# Designing a minibinder against a PqqD family protein

An exposed strand edge poses two chemical problems: its backbone needs hydrogen-bond partners, and the nonpolar side chains around it need shelter from water. This site on a PqqD family protein from Chloroflexota combined such an edge with neighbouring helices bearing both hydrophobic and acidic residues.

Target sequence: MKRIEITLRDQPHQSPNAVSETVDGQAVIINLAKGTYISLNETGSFLWDRLDGKTSLESIAQALAEAYDVDITITRPDVLDLARELLHEGLITLAAERA

Starting binder, 94 residues: SVTVLGEYGKGKLESDDLEEYAPLALLIIKIIKENFPNANIERLIIEPGEYVNTTIVFEDLETGDVYTIVLKFKEDEPLEKVRELLLKAIKEVQ

The predicted pose of the binder on its target:
């Protein structure tokens, strides 16, 4: 058993391998270890900006629901999906995985 | 897939020393997206040496047009000068 399952209780933080800049409300993120980049739209950037190691994914989902007037039943799975992709891309880490 | 949250693009950055050239890569991506707001940069290649050769391949997702910009400048060129070169190249393809 080898993969960490992200949950809404997790408080991820941006990876030290990630270098980012925001352009017109859209984050551009370089993965220094993989030699890749990803760009996020405004709502994805909203999530990215809050990955400070102290904010749960549940809190972010609630903030998105309020800010964009979207049902929480939509934002919760969407937040988890994006967080999983960011973890897969090596752009976030969970506190338990800090070496 | 992305639904309500997050629309994103992805690309590759090819450089022997990406950590050193990350500021250049970010500047290039920023300038491209400022001038082509619907652009996705598919590849950004930075080949270091006495002259840095930079190749930028991007698509304007609104029009479907694909652009390639090639820049060549000295390794120690200030980023402000590289910005000027990139803006000039952008005007040439517009």

The binder's first strand paired with target G35, Y37 and S39. The preceding loop lay against the target's helices, while the binder's first helix covered the sheet around target V28 and I30.

All structures and effects on binding described here came from prediction, so they are plausible estimates and not measurements. Each variant was made from the baseline, the best design up to that point. Residues belong to the binder unless marked as the target's.

## L13→M

L13→M left predicted binding essentially unchanged and was not kept. In the first strand, leucine had touched target I30, T36 and Y37. Methionine retained only the I30 contact and the backbone hydrogen bond to target G35, suggesting some freedom in side-chain shape here.

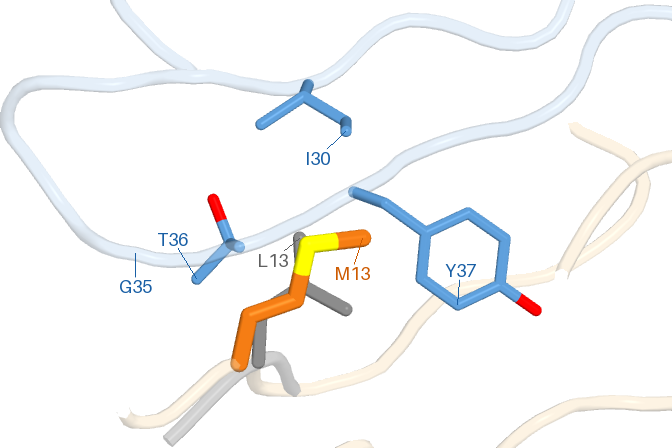
L13→M beside target I30, G35, T36 and Y37, with the old side chain gray, the new one orange and target residues blue. These views use one predicted model apiece and draw its polar contacts as dashes; only those that persist from model to model count as bonds in the text.

## E19→L

E19→L produced neither a predicted gain nor a loss, so the baseline stood. Glutamate and leucine at this first-helix position both merely grazed target L32, apparently leaving a hydrophobic replacement little to bury.

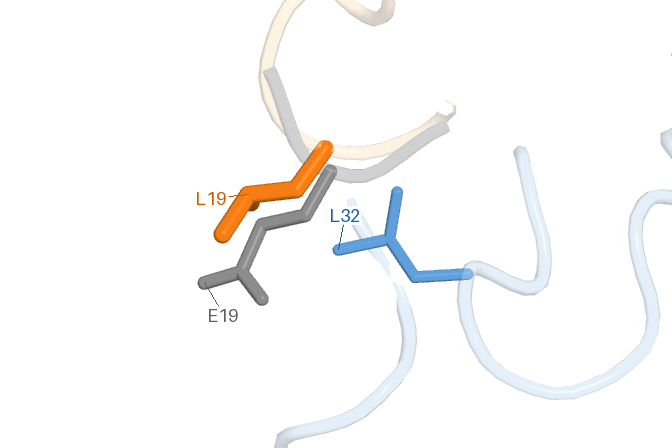
E19→L near target L32.

## I41→V

The I41→V variant was predicted to bind far more tightly and became the baseline. In the second strand, either residue rested against target Y37 and hydrogen-bonded to it through the backbone. Elsewhere, E19 settled against target L32, while K10 lost contact with target I38, and L18 with target G35. Removing a carbon may have altered how the binder sat, but these contacts did not explain so large a gain.

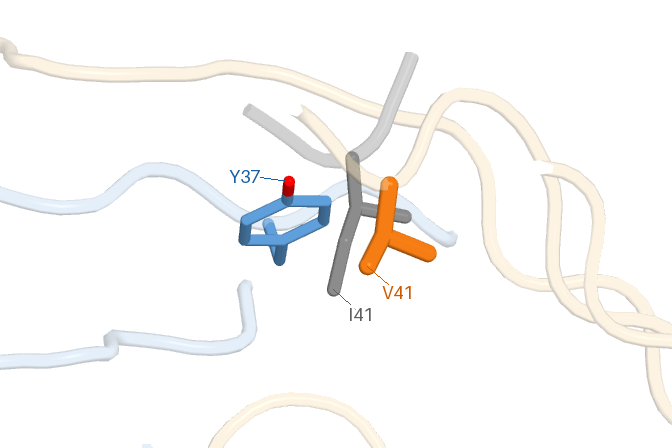
I41→V beside target Y37.

## G11→I

G11→I brought a predicted loss and was discarded. This first-strand position kept its backbone pairing with target Y37, and isoleucine added side-chain contact with it. However, hydrogen bonds from G9 to target S39 and from N40 to target Y37 disappeared. Glycine, having no side chain, may have allowed a closer fit between the strands.

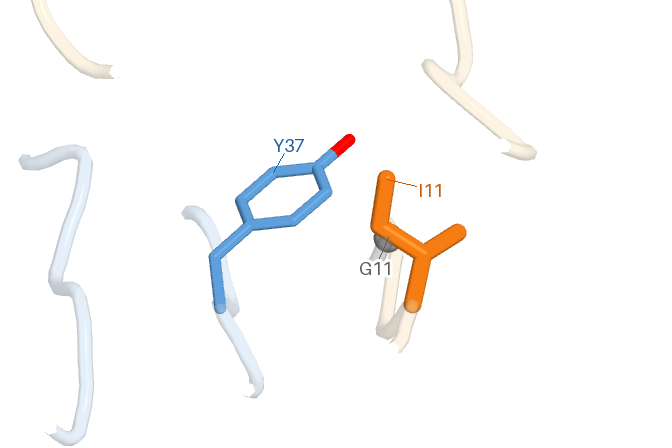
G11→I beside target Y37.

## T3→P, V4→F and K30→F

Together, T3→P, V4→F and K30→F gave a large predicted gain, and all were carried forward. In the loop, proline reached target T43 and V70, where threonine had made no lasting contact. F4 preserved valine's backbone hydrogen bonds to target N41 and T43.

In the first helix, K30 had rested on target V23 alone, whereas phenylalanine spread across target E21, T22, V23 and V28. A broad ring plausibly suited this sheet surface, although the combined variant could not assign credit to any one mutation.

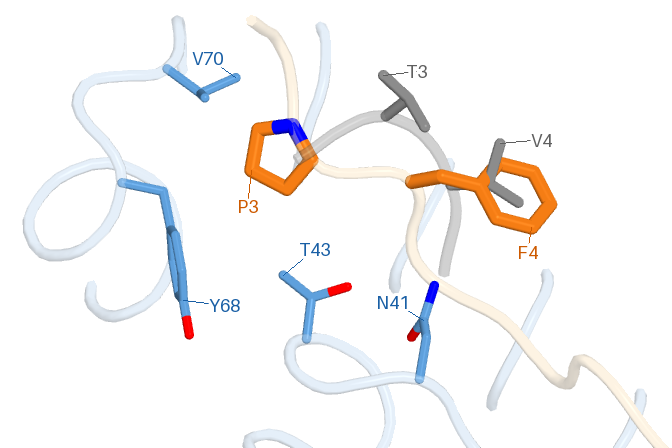
V4→F and T3→P with target N41, T43, Y68 and V70.

## F30→L

With F30→L, the binder was predicted to bind more weakly, so phenylalanine stayed. Leucine still reached target E21, V23 and V28, but not T22. Hydrophobicity alone seemed insufficient, and the ring's reach or flatness probably mattered too.

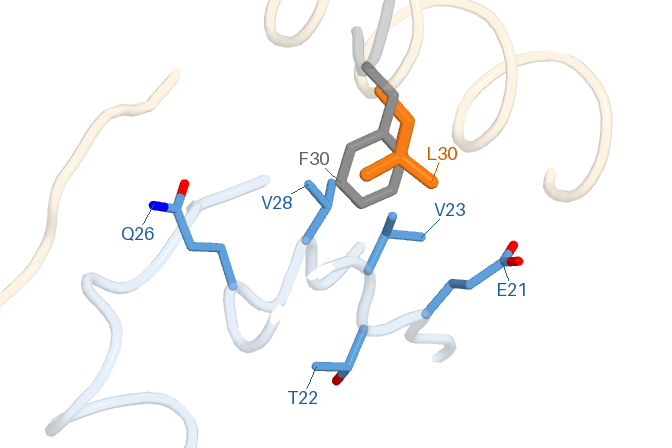
F30→L with target E21, T22, V23, Q26 and V28.

## K10→M

K10→M made no appreciable difference to predicted binding and was not adopted. This first-strand lysine had touched target I38 and formed a salt bridge with target E85. Methionine gave up the bridge but lay against target I38 and E89, and Y8 gained packing nearby. The new packing may have offset the loss, especially as exposed salt bridges often contribute little in water.

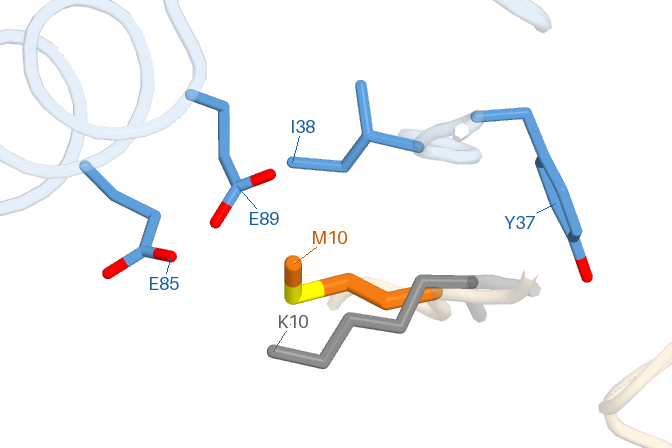
K10→M with target Y37, I38, E85 and E89.

## L5→A

The L5→A variant was predicted to bind about as tightly as the baseline, which was retained. Leucine had reached from the loop to target T43, L64, D78, V79 and L82. Alanine kept the T43 contact and gained a backbone hydrogen bond to target D78. Meanwhile F4 engaged target L64 and D78, so the loop may have compensated by rearranging.

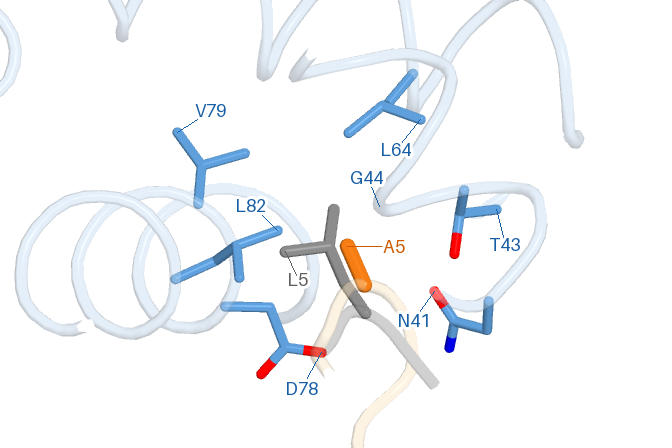
L5→A among target N41, T43, G44, L64, D78, V79 and L82.

## G11→Y

G11→Y caused a large predicted loss, and glycine remained. Like isoleucine, tyrosine kept the backbone pairing with target Y37 and added contact with it. Backbone hydrogen bonds from G6 to target N41 and from Y8 to target S39 were lost. Both replacements suggested that bulk here disturbed the fit along the strand.

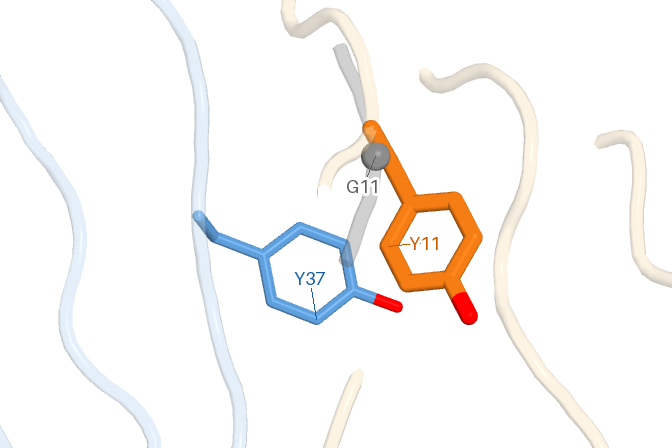
G11→Y beside target Y37.

## K12→A

Predicted binding held steady with K12→A, which was not kept. The first-strand lysine had only brushed target G35 and T36, and alanine was similarly peripheral. Strand side chains alternate in direction, so neighbours can play very different roles.

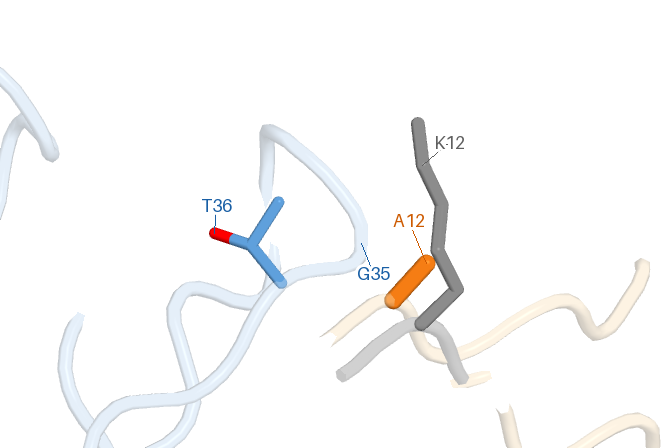
K12→A near target G35 and T36.

## L26→F

L26→F yielded a predicted gain and entered the baseline. From the first helix, leucine had covered target V28 and I30. Phenylalanine held both and extended to target V19, S20 and E21, while K10 gained a salt bridge with target E89. Lying about a helical turn from F30, the new ring probably widened the nonpolar cover over the sheet.

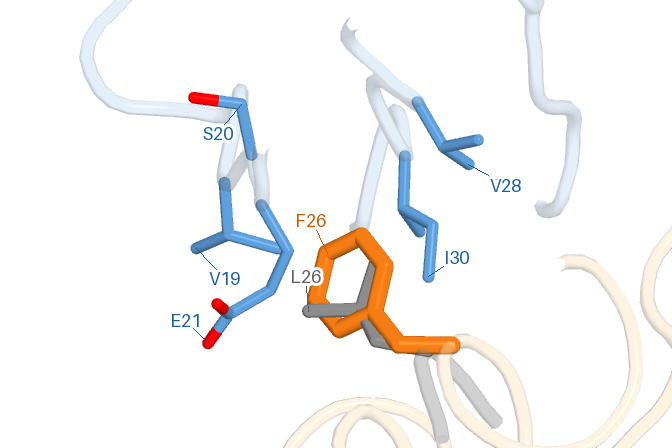
L26→F with target V19, S20, E21, V28 and I30.

## V41→M

V41→M was neutral for predicted binding, so valine stayed. Methionine preserved both the packing and the backbone hydrogen bond with target Y37. Because this longer residue was tolerated, small size alone could not explain valine's advantage over isoleucine.

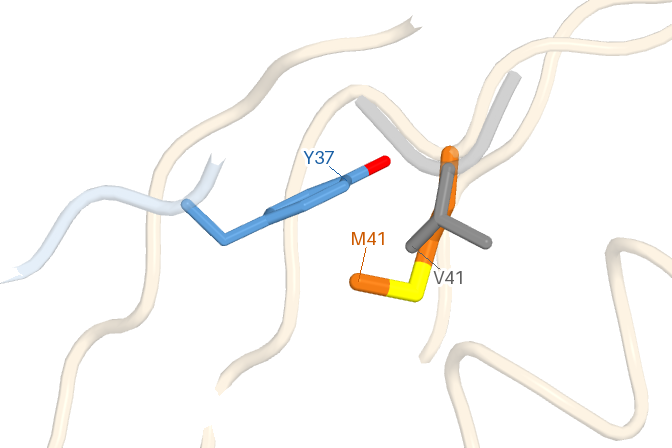
V41→M beside target Y37.

## I29→L

After I29→L, predicted binding was much the same, and the baseline stood. Both isomers reached from the first helix to target V28 and Y37, suggesting that this hydrophobic patch accepted either branching pattern.

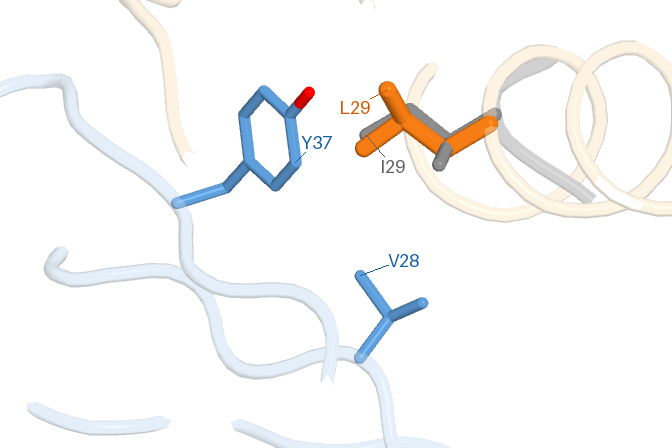
I29→L with target V28 and Y37.

## F30→K

The F30→K reversion was predicted to bind more weakly and was dropped. Lysine kept contact with target V23 but left E21, T22 and V28. This isolated one member of the earlier triple mutation and supported a contribution from F30, without settling what P3 or F4 had added.

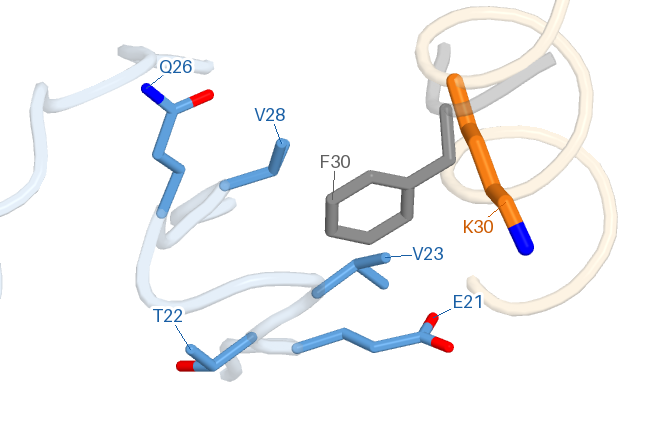
F30→K with target E21, T22, V23, Q26 and V28.

## L5→K, F26→Y and F30→K

Combining L5→K, F26→Y and F30→K led to a large predicted loss, and none was kept. K5 abandoned leucine's seat on the target helices and only skimmed target N41 and T43. Y26 kept the ring's contacts and added hydrogen bonds to the backbone of target V19 and S20, while K30 again reached only target V23. Placing charges at largely nonpolar patches was a plausible cost, but the shares could not be separated.

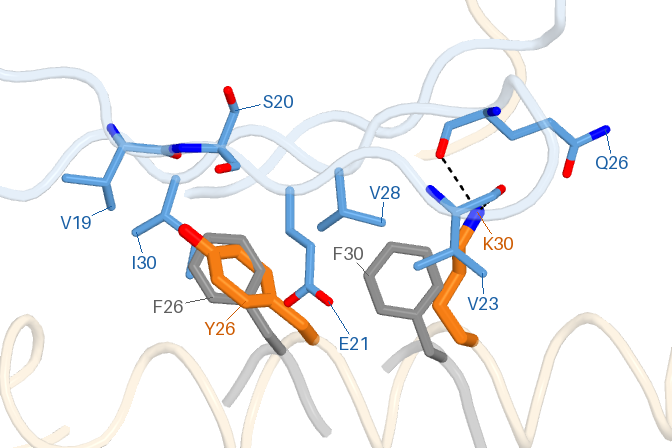
F26→Y and F30→K with target V19, S20, E21, V23, Q26, V28 and I30.

## F26→Y

On its own, F26→Y gave a predicted loss, so phenylalanine remained. Tyrosine touched the same target residues and again hydrogen-bonded to the backbone of target V19 and S20. The contacts alone did not explain the loss. One possibility is that the new bonds failed to repay the cost of stripping water from the hydroxyl.

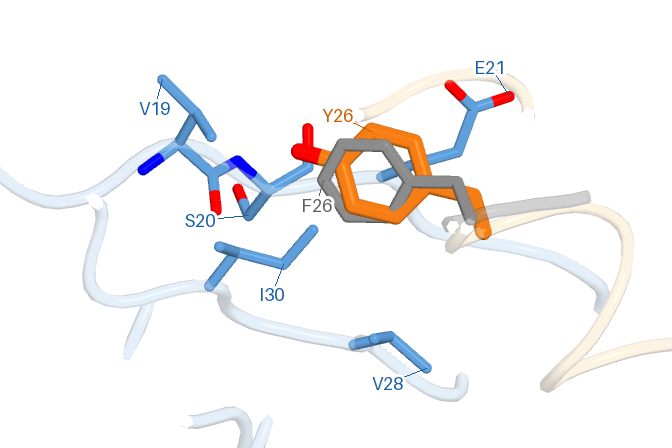
F26→Y with target V19, S20, E21, V28 and I30.

## P3→Y

P3→Y left predicted binding about level and was not adopted. In this baseline, proline no longer held a stable target contact. Tyrosine added only a backbone hydrogen bond to target N41, so its ring apparently found little to do.

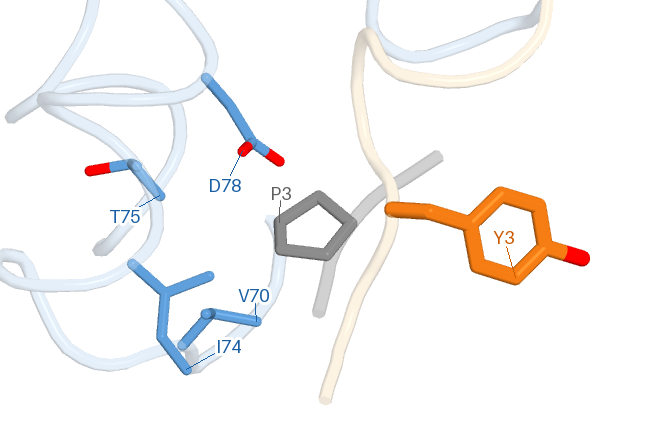
P3→Y with target V70, I74, T75 and D78.

## L13→I, F26→K and V41→I

The variant carrying L13→I, F26→K and V41→I was predicted to bind more weakly and was set aside. I13 lost contact with target T36, K26 retained only target I30 from the ring's broad footprint, and I41 met target Y37 as valine had. Earlier single mutations made positions 26 and 41 the likelier causes, though neither was isolated here.

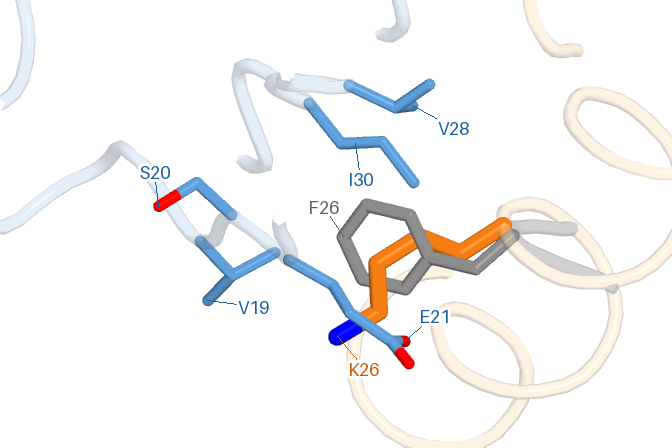
F26→K with target V19, S20, E21, V28 and I30.

## The final design

The best design carried T3→P, V4→F, L26→F, K30→F and I41→V. It was predicted to bind far more tightly than the starting binder, and its interface was modelled with confidence.

Final sequence: SVPFLGEYGKGKLESDDLEEYAPLAFLIIFIIKENFPNANVERLIIEPGEYVNTTIVFEDLETGDVYTIVLKFKEDEPLEKVRELLLKAIKEVQ

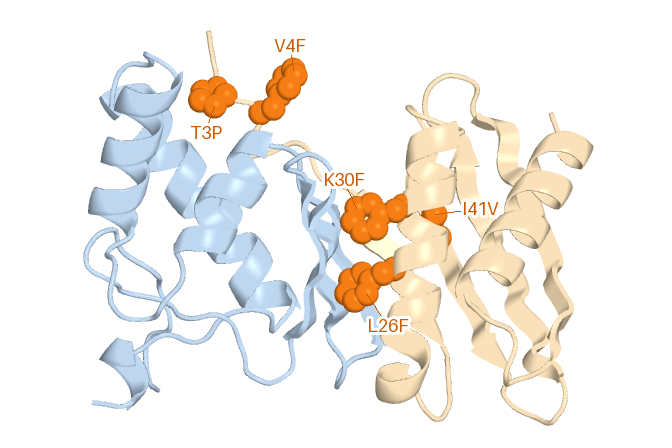
The final complex, with the target pale blue, the binder pale orange and side chains that differ from the start as orange spheres.

## What this target wants from a binder

The predictions favored a strand paired through G9, G11 and L13 with target S39, Y37 and G35, beside a helix laying phenylalanines at positions 26 and 30 across the target's sheet. Against target Y37, they accepted isoleucine or leucine at 29 and preferred valine to isoleucine at 41, where methionine also served. L5, Y8 and K10 met the target's helices, although neither leucine's bulk at 5 nor the charge at 10 appeared essential. Positions 3, 12, 13 and 19 each tolerated the single mutation tried.

The predictions argued against bulk at 11, lysine or leucine at 30, and tyrosine, leucine or probably lysine at 26. Overall, they favored an uncrowded strand pairing next to broad, nonpolar aromatic cover.